Biochemist: The target is a cytidine deaminase from Actinomycetes, and the binder is a nanobody.

Target sequence: MVPSVELKMLTANDRELIEYARQVIDANTDAGPDEDGAHTMGAAVRDADGRMFAGVNLYHFTGGPCAELVALGTARSNGARNITTIVAVGNHGRGVVGPCGRDRQVLFDYHPGIRVLLPTAAGLRAATIEALMPFAATWTIENGTQEFDEARFA

Starting nanobody: QVQLVESGGGVVQPGRSLRLSCAASGSSISDYSMGWYRQAPGKQRELVASISRDGSTTNYADSVKGRFTISRDNSKNTMYLQMNSLKPEDTAVYYCYAIYFKRSSGGGVRSDTYWGQGTQVTVSS

The two are predicted to dock like this:
Amino acid sequence: MVPSVELKMLTANDRELIEYARQVIDANTDAGPDEDGAHTMGAAVRDADGRMFAGVNLYHFTGGPCAELVALGTARSNGARNITTIVAVGNHGRGVVGPCGRDRQVLFDYHPGIRVLLPTAAGLRAATIEALMPFAATWTIENGTQEFDEARFA
Amino acid sequence: QVQLVESGGGVVQPGRSLRLSCAASGSSISDYSMGWYRQAPGKQRELVASISRDGSTTNYADSVKGRFTISRDNSKNTMYLQMNSLKPEDTAVYYCYAIYFKRSSGGGVRSDTYWGQGTQVTVSS
Repeated sequence: MVPSVELKMLTANDRELIEYARQVIDANTDAGPDEDGAHTMGAAVRDADGRMFAGVNLYHFTGGPCAELVALGTARSNGARNITTIVAVGNHGRGVVGPCGRDRQVLFDYHPGIRVLLPTAAGLRAATIEALMPFAATWTIENGTQEFDEARFA
Repeated sequence: QVQLVESGGGVVQPGRSLRLSCAASGSSISDYSMGWYRQAPGKQRELVASISRDGSTTNYADSVKGRFTISRDNSKNTMYLQMNSLKPEDTAVYYCYAIYFKRSSGGGVRSDTYWGQGTQVTVSS
């Protein structure tokens, strides 16, 4: 039995974040519509101060980072430590794409409570990273302690 | 900074067409990403269409693809929404918006978003 996922409507700030991610990937993609490329996804994050930071994926067969990871690195390099919202969009109007499994684990570990913007059957929605990672392994950088609170899943 | 005024709304029968205009003043729209939202009674605002600063990239909600066309004429400082084959479910207040992205001191990007007052579109028999 899977816990229900709480989905929230997008805010105006969320829509601005999507537009910023779209602007970044469309200006910097190496591929046309329906073409393969190494730089076909863009992402943006918003920090607690309202600043936005973007990234473009670095595809490589050896395991290059998704756009989400690049955006997180950009934010970190500029001193943004508290990331509240993330989105990824495909090039040339492909729209919002949910994060891959590697992205979800990194978000869960680094930014608990972060809001992730997602396509759903009812349209674009936001969910916390916890909602996308039922039963995930818990890791803290400081202690490496895994905690499981069974009452949260009753 | 930029002021936006919508026009062209009205009451029409299903299957008819309307063209909305979003006239800008105070700043050139050439520096802004722009688009249209709509809000039906009891519903949240939803994106209808968006257009990049130079007009080269457009996006549409699935519900309007093939029927609506967004465009901009930077020389007239105006954005448009051509709405064809209108349906009762298109009934809403339509808002234009403009987004300006600017560098933040200390790194990162911030945005300023400007909204028009809205124009009513009603599609009924």

Where do they meet?

Structural biologist: Mainly along a target helix bearing R15, E16, E19, Y20 and Q23, and a strand bearing R51, M52 and F53. The nanobody uses CDR3, with help from its other CDRs and framework. Numbering is sequential along each chain. Every structure and outcome here is computed, and none reflects a measured affinity.

Biochemist: What happens with G107→I + V109→N, both in CDR3?

Structural biologist: The predicted effect is strongly negative, so the starting design remains our baseline. There, G107 hydrogen-bonds through its backbone to target R51, while V109 rests against target Y20 and pairs backbones with M52. The mutant cannot be placed reliably. Bulk at 107 or polarity at 109 could be responsible.

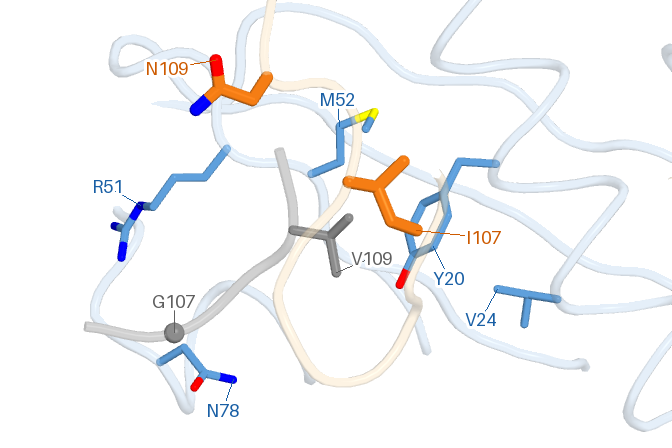
G107→I + V109→N overlaid on the baseline pose, with old side chains gray, new ones orange, and target Y20, R51, M52 and N78 blue. Only one of the repeated predictions is pictured each time, with dashes for its possible hydrogen bonds; the text follows the consensus of the predictions, so the two can differ.

Biochemist: And S33→A + R53→S, in CDR1 and CDR2?

Structural biologist: The prediction is essentially unchanged, and neither mutation is kept. Alanine gives up serine's hydrogen bond and packing with target E19, and position 53 loses a glancing contact with target Q23. Those interactions appear dispensable here.

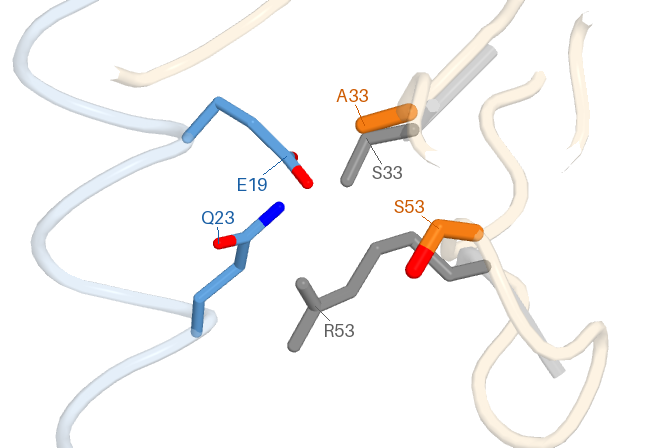
S33→A + R53→S beside target E19 and Q23.

Biochemist: How about N59→G + R110→L, in CDR2 and CDR3?

Structural biologist: It comes out level in the prediction, so the baseline stays. Glycine loses N59's contact with target R22. Leucine lies against target R51, removing a likely repulsion between arginines, but sacrifices R110's hydrogen bond to the target's D49 backbone. Binder I99 and V109 gain packing, while G107 loses its bond. Gains and losses may cancel.

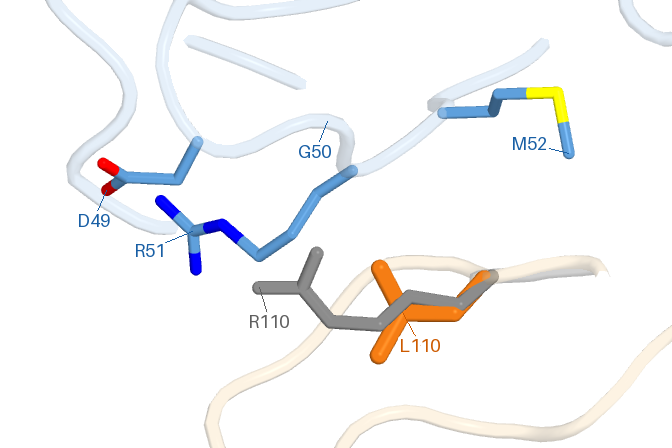
R110→L with target D49, G50, R51 and M52.

Biochemist: What does V109→R + R110→E do?

Structural biologist: This mutant is a poorer predicted binder, and it adopts a different pose. Instead of the old contacts with target Y20, M52 and D49, R109 forms a salt bridge with target D36 and leans on target Y59, while E110 meets target M41. These apparently fail to compensate for losing the original arrangement.

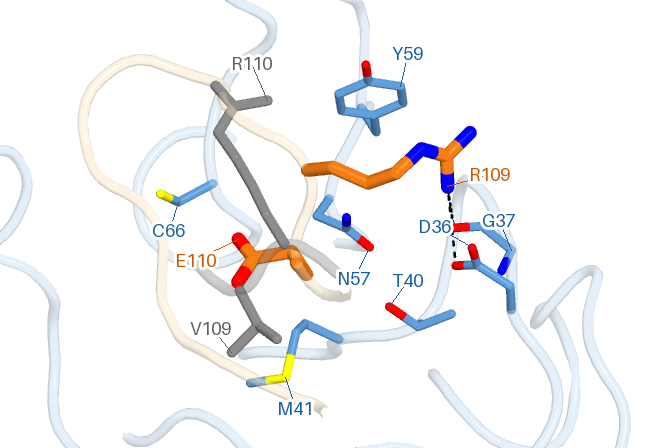
V109→R + R110→E near target D36, M41 and Y59, with the old binder overlaid on the new pose.

Biochemist: What about T57→D + F101→V, in CDR2 and CDR3?

Structural biologist: It comes out far behind in the prediction, without a dependable pose. T57 only grazes target D26, but F101 sits against target E19, Y20, Q23 and M52, linking helix and strand. Valine is probably too short to do that, although the aspartate could also be repelled by target D26.

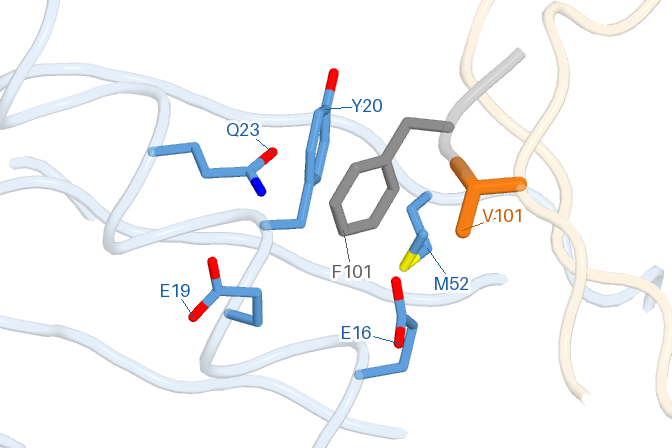
F101→V among target E19, Y20, Q23 and M52.

Biochemist: And R103→P + T113→A, in CDR3?

Structural biologist: The predicted effect is positive, and both mutations enter the baseline. T113's hydrogen bond to target E16 gives way to alanine packing, and binder I99 also settles against E16. Binder Y37 and N59 lose packing on target R15 and R22, respectively. Position 103 has no consistent target contact before or after, so proline might act by shaping the loop. Either mutation could supply the gain.

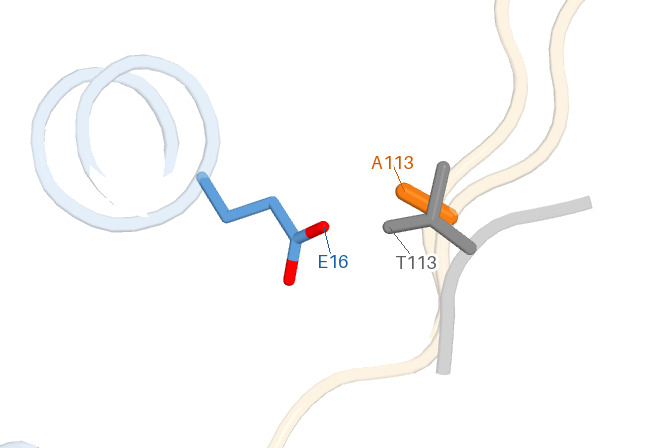
T113→A next to target E16.

Biochemist: What about Y97→I + V109→R, in CDR3?

Structural biologist: That is a much poorer predicted binder, with no reliable placement, and it is not carried forward. Y97 only brushes target E16 and E19. Arginine may be too long and charged for V109's place against target Y20, although losing the tyrosine at 97 could also matter.

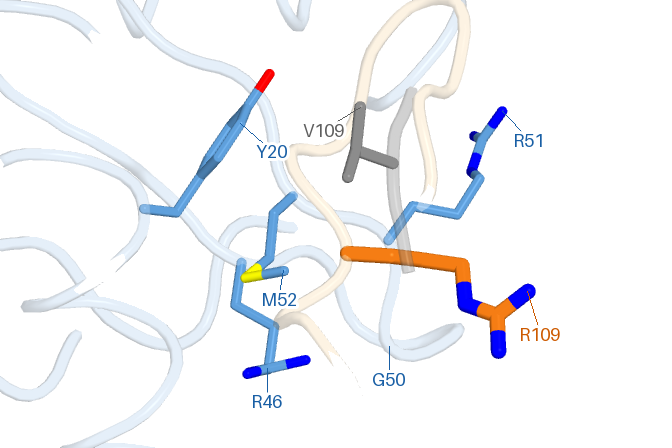
V109→R overlaid on the baseline pose near target Y20, R46 and M52.

Biochemist: How does Y100→K + S111→P, also in CDR3, fare?

Structural biologist: It comes out ahead in the prediction and becomes the baseline, which still carries R103→P + T113→A. S111 hydrogen-bonds to target E16, whereas proline fits against both E16 and M52, plausibly offering a rigid, nonpolar surface suited to methionine. Neither residue at 100 steadily touches the target. In the framework, Y37 and R45 engage target R15, and Q44 bonds to the target's L10 backbone, while binder N59 and G107 lose hydrogen bonds. The credit cannot be divided between the mutations.

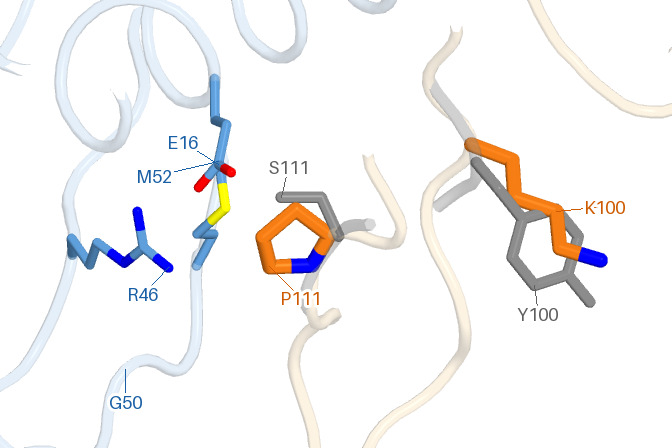
Y100→K + S111→P with target E16, R46, G50 and M52.

Biochemist: What happens with S33→T + F101→W?

Structural biologist: The predicted effect is negative. Threonine keeps the hydrogen bond that S33 now makes to target Q23 and adds packing. Tryptophan retains phenylalanine's partners and also bonds to Q23. However, framework R45 and W115 lose contacts with target R15, suggesting that the larger residues shift the nanobody.

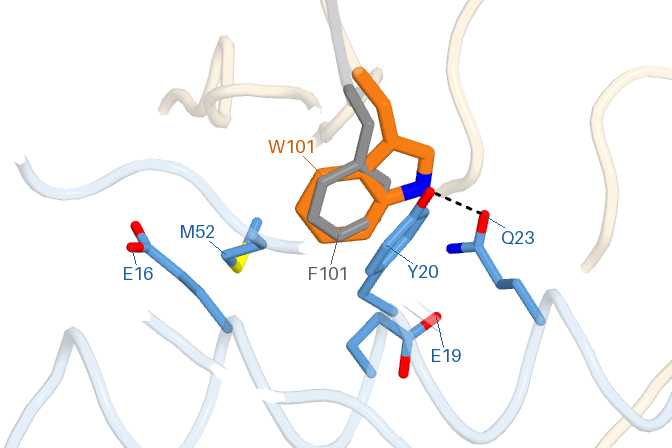
F101→W among target E19, Y20, Q23 and M52.

Biochemist: And F101→L + P111→R?

Structural biologist: It falls far behind in the prediction, and its pose is uncertain. Both original residues touch target M52. Leucine lacks the flat aromatic face, and arginine replaces a compact ring with a flexible, charged chain, so either could disrupt that packing.

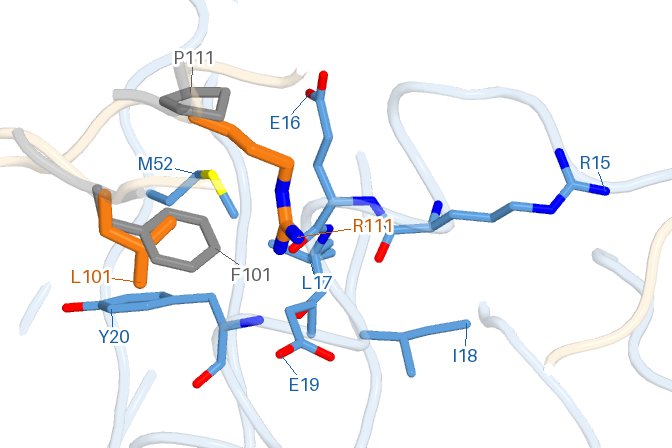
F101→L + P111→R overlaid on the baseline pose near target E16, E19, Y20 and M52.

Biochemist: How about G107→V + G108→R?

Structural biologist: The predicted effect is strongly negative, with no trustworthy pose. These CDR3 glycines skim the target strand from R51 to F53. They may provide a close approach or a backbone turn that larger residues cannot.

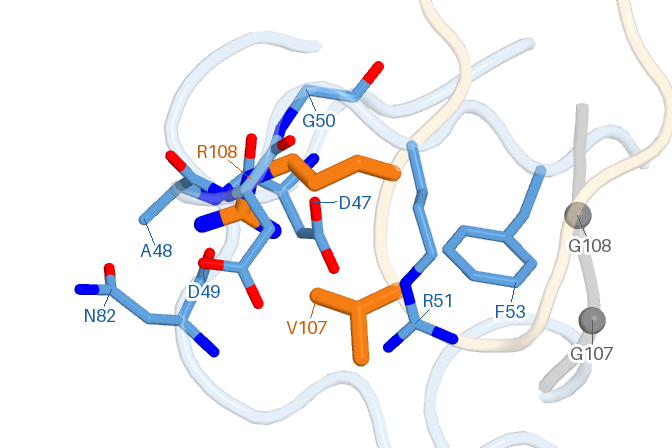
G107→V + G108→R overlaid on the baseline pose near target D49, R51 and F53.

Biochemist: What does G108→A + R110→Y do?

Structural biologist: It is a far poorer predicted binder. Alanine gains packing against target R51 and F53, and tyrosine against G50 and R51, but the bond to target D49 disappears. Binder S104 and G106 also lose their hold on target R51, and W115 on R15. The new packing seems to come at the expense of existing contacts.

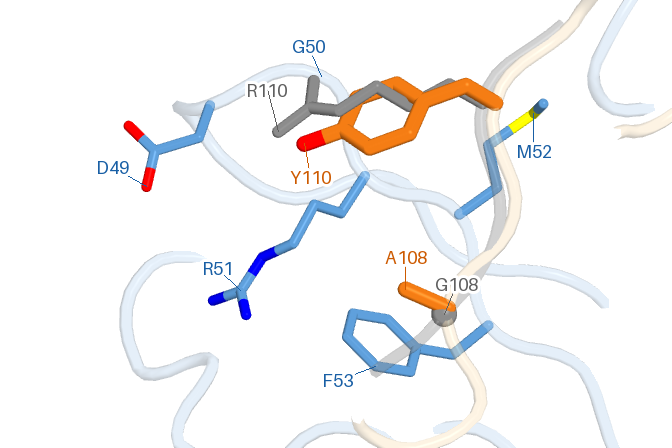
G108→A + R110→Y beside target D49, G50, R51 and F53.

Biochemist: And F101→Y + S105→G?

Structural biologist: This comes out far behind in the prediction. Tyrosine preserves the ring's packing and adds hydrogen bonds to the target backbone at E16 and Y20. Glycine loses a faint contact with target R51, and framework Q44 and W115 lose interactions with target L124 and R15. These contacts do not readily explain so large a drop.

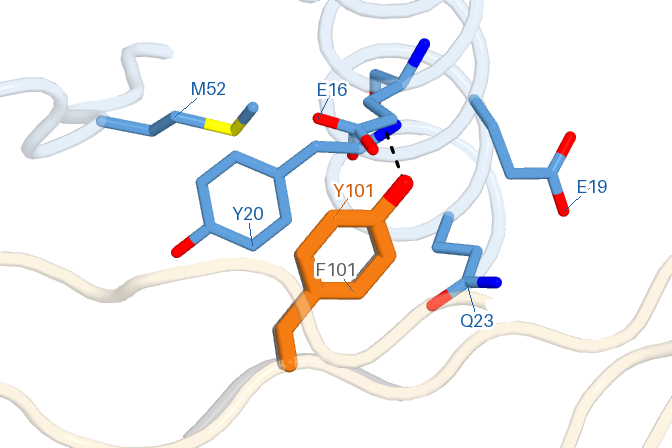
F101→Y with target E16, E19, Y20, Q23 and M52.

Biochemist: What about S33→L + F101→V?

Structural biologist: Its predicted effect is strongly negative, and no clear pose emerges. Leucine cannot make serine's side-chain hydrogen bond to target Q23. Valine at 101 has now fared badly with different partners, which points toward the missing ring without isolating it.

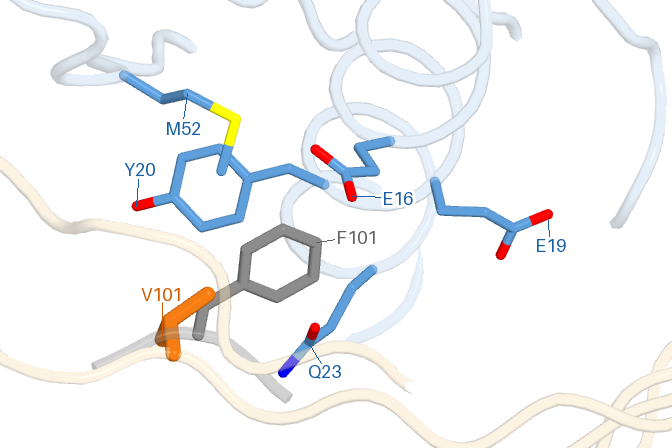
F101→V near target E19, Y20, Q23 and M52.

Biochemist: How does F101→H + P111→W fare?

Structural biologist: It is a much poorer predicted binder, with an unresolved position. Histidine offers target Y20 and M52 a smaller, more polar ring, while tryptophan may overfill proline's place by target E16 and M52.

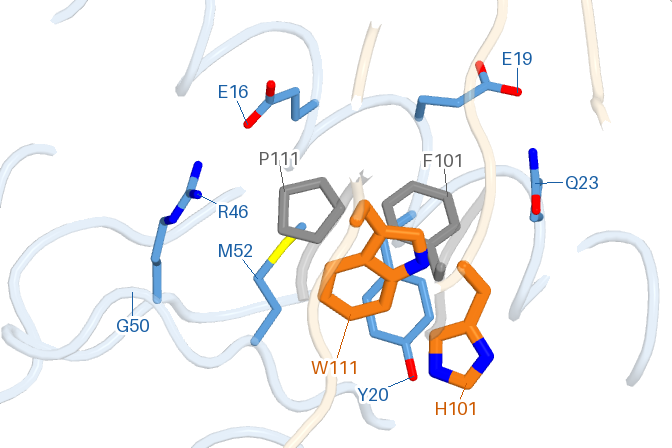
F101→H + P111→W overlaid on the baseline pose near target E16, Y20 and M52.

Biochemist: And G107→V + P111→S?

Structural biologist: The prediction puts it far behind. Serine restores the hydrogen bond to target E16 but gives up proline's packing. V107's backbone bonds to target N78, which glycine only brushes. Binder S105 gains a bond to target R51 as G106 loses one, and Y37 loses its packing on target R15. The added hydrogen bonds apparently cannot offset the losses.

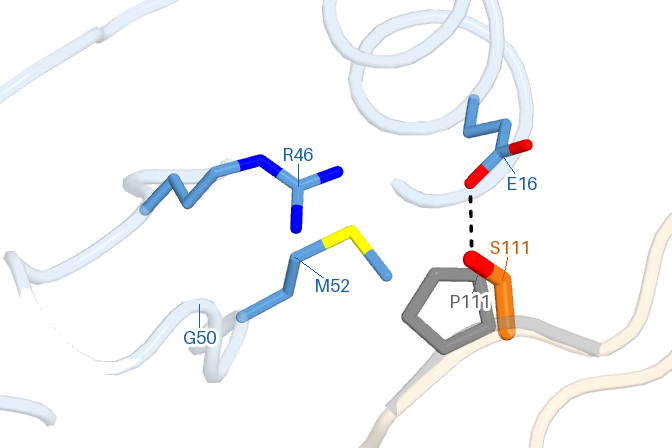
P111→S beside target E16, R46 and M52.

Biochemist: What happens with G107→V + V109→L?

Structural biologist: There is a large negative predicted effect, and no reliable pose. V109 nestles against target Y20 and M52 while pairing backbones with M52. Leucine remains hydrophobic but may fit differently; valine at 107 could equally explain the result.

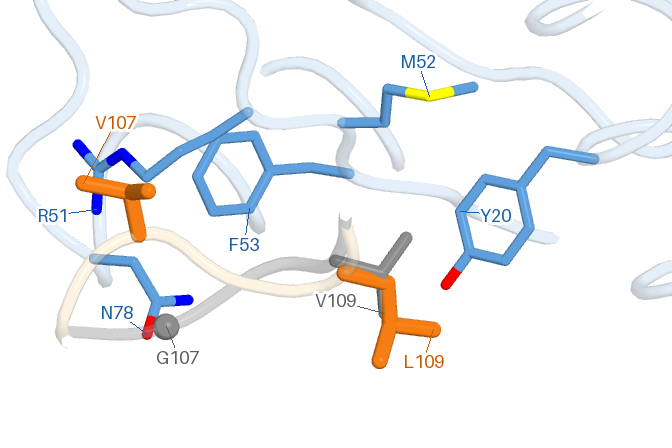
G107→V + V109→L overlaid on the baseline pose near target Y20, R51, M52 and N78.

Biochemist: How about N59→E + G107→I?

Structural biologist: This mutant is a far poorer predicted binder. Glutamate loses N59's light contacts around target R22 and D26. Isoleucine reaches target T74 and bonds through its backbone to N78. Binder S33 and L47 gain contacts, but Q44 loses its interactions with target M9, L10 and L124, suggesting that the nanobody tilts.

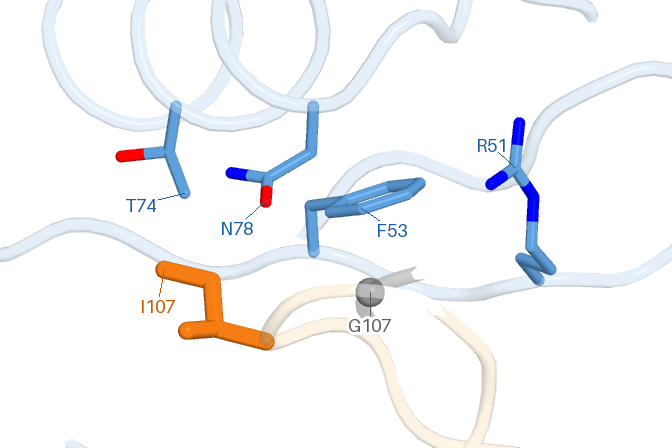
G107→I with target R51, F53, T74 and N78.

Biochemist: Which design is best overall?

Structural biologist: The one carrying Y100→K + R103→P + S111→P + T113→A. It is a far better predicted binder than the start, with a confidently modelled interface.

Final sequence: QVQLVESGGGVVQPGRSLRLSCAASGSSISDYSMGWYRQAPGKQRELVASISRDGSTTNYADSVKGRFTISRDNSKNTMYLQMNSLKPEDTAVYYCYAIKFKPSSGGGVRPDAYWGQGTQVTVSS

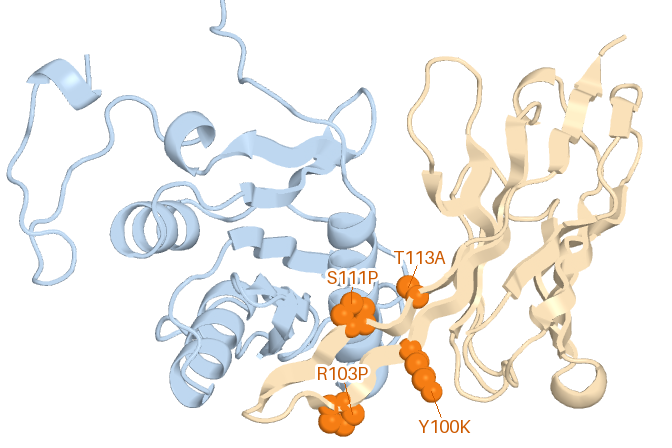
The final complex, with the target pale blue, the binder pale orange and side chains that differ from the start as orange spheres.

Biochemist: What does this target want from a binder?

Structural biologist: The predictions favor a closely fitted, nonpolar CDR3 surface: phenylalanine at 101 spanning the target's helix and M52, valine at 109 against target Y20 with its backbone paired to M52, and I99 and proline at 111 against target E16. They also favor glycines at 107 and 108, and preserving the framework contacts, with Y37, R45 and W115 on target R15, and Q44 by target M9, L10 and L124.

They argue against resizing the ring at 101 or making it polar, adding bulk at 107 or 108, and putting polar or long side chains at 109 or large ones at 111. Because the mutations come in pairs, these preferences are inferences. An extra local hydrogen bond is no guarantee of better predicted binding, especially when contacts elsewhere are lost.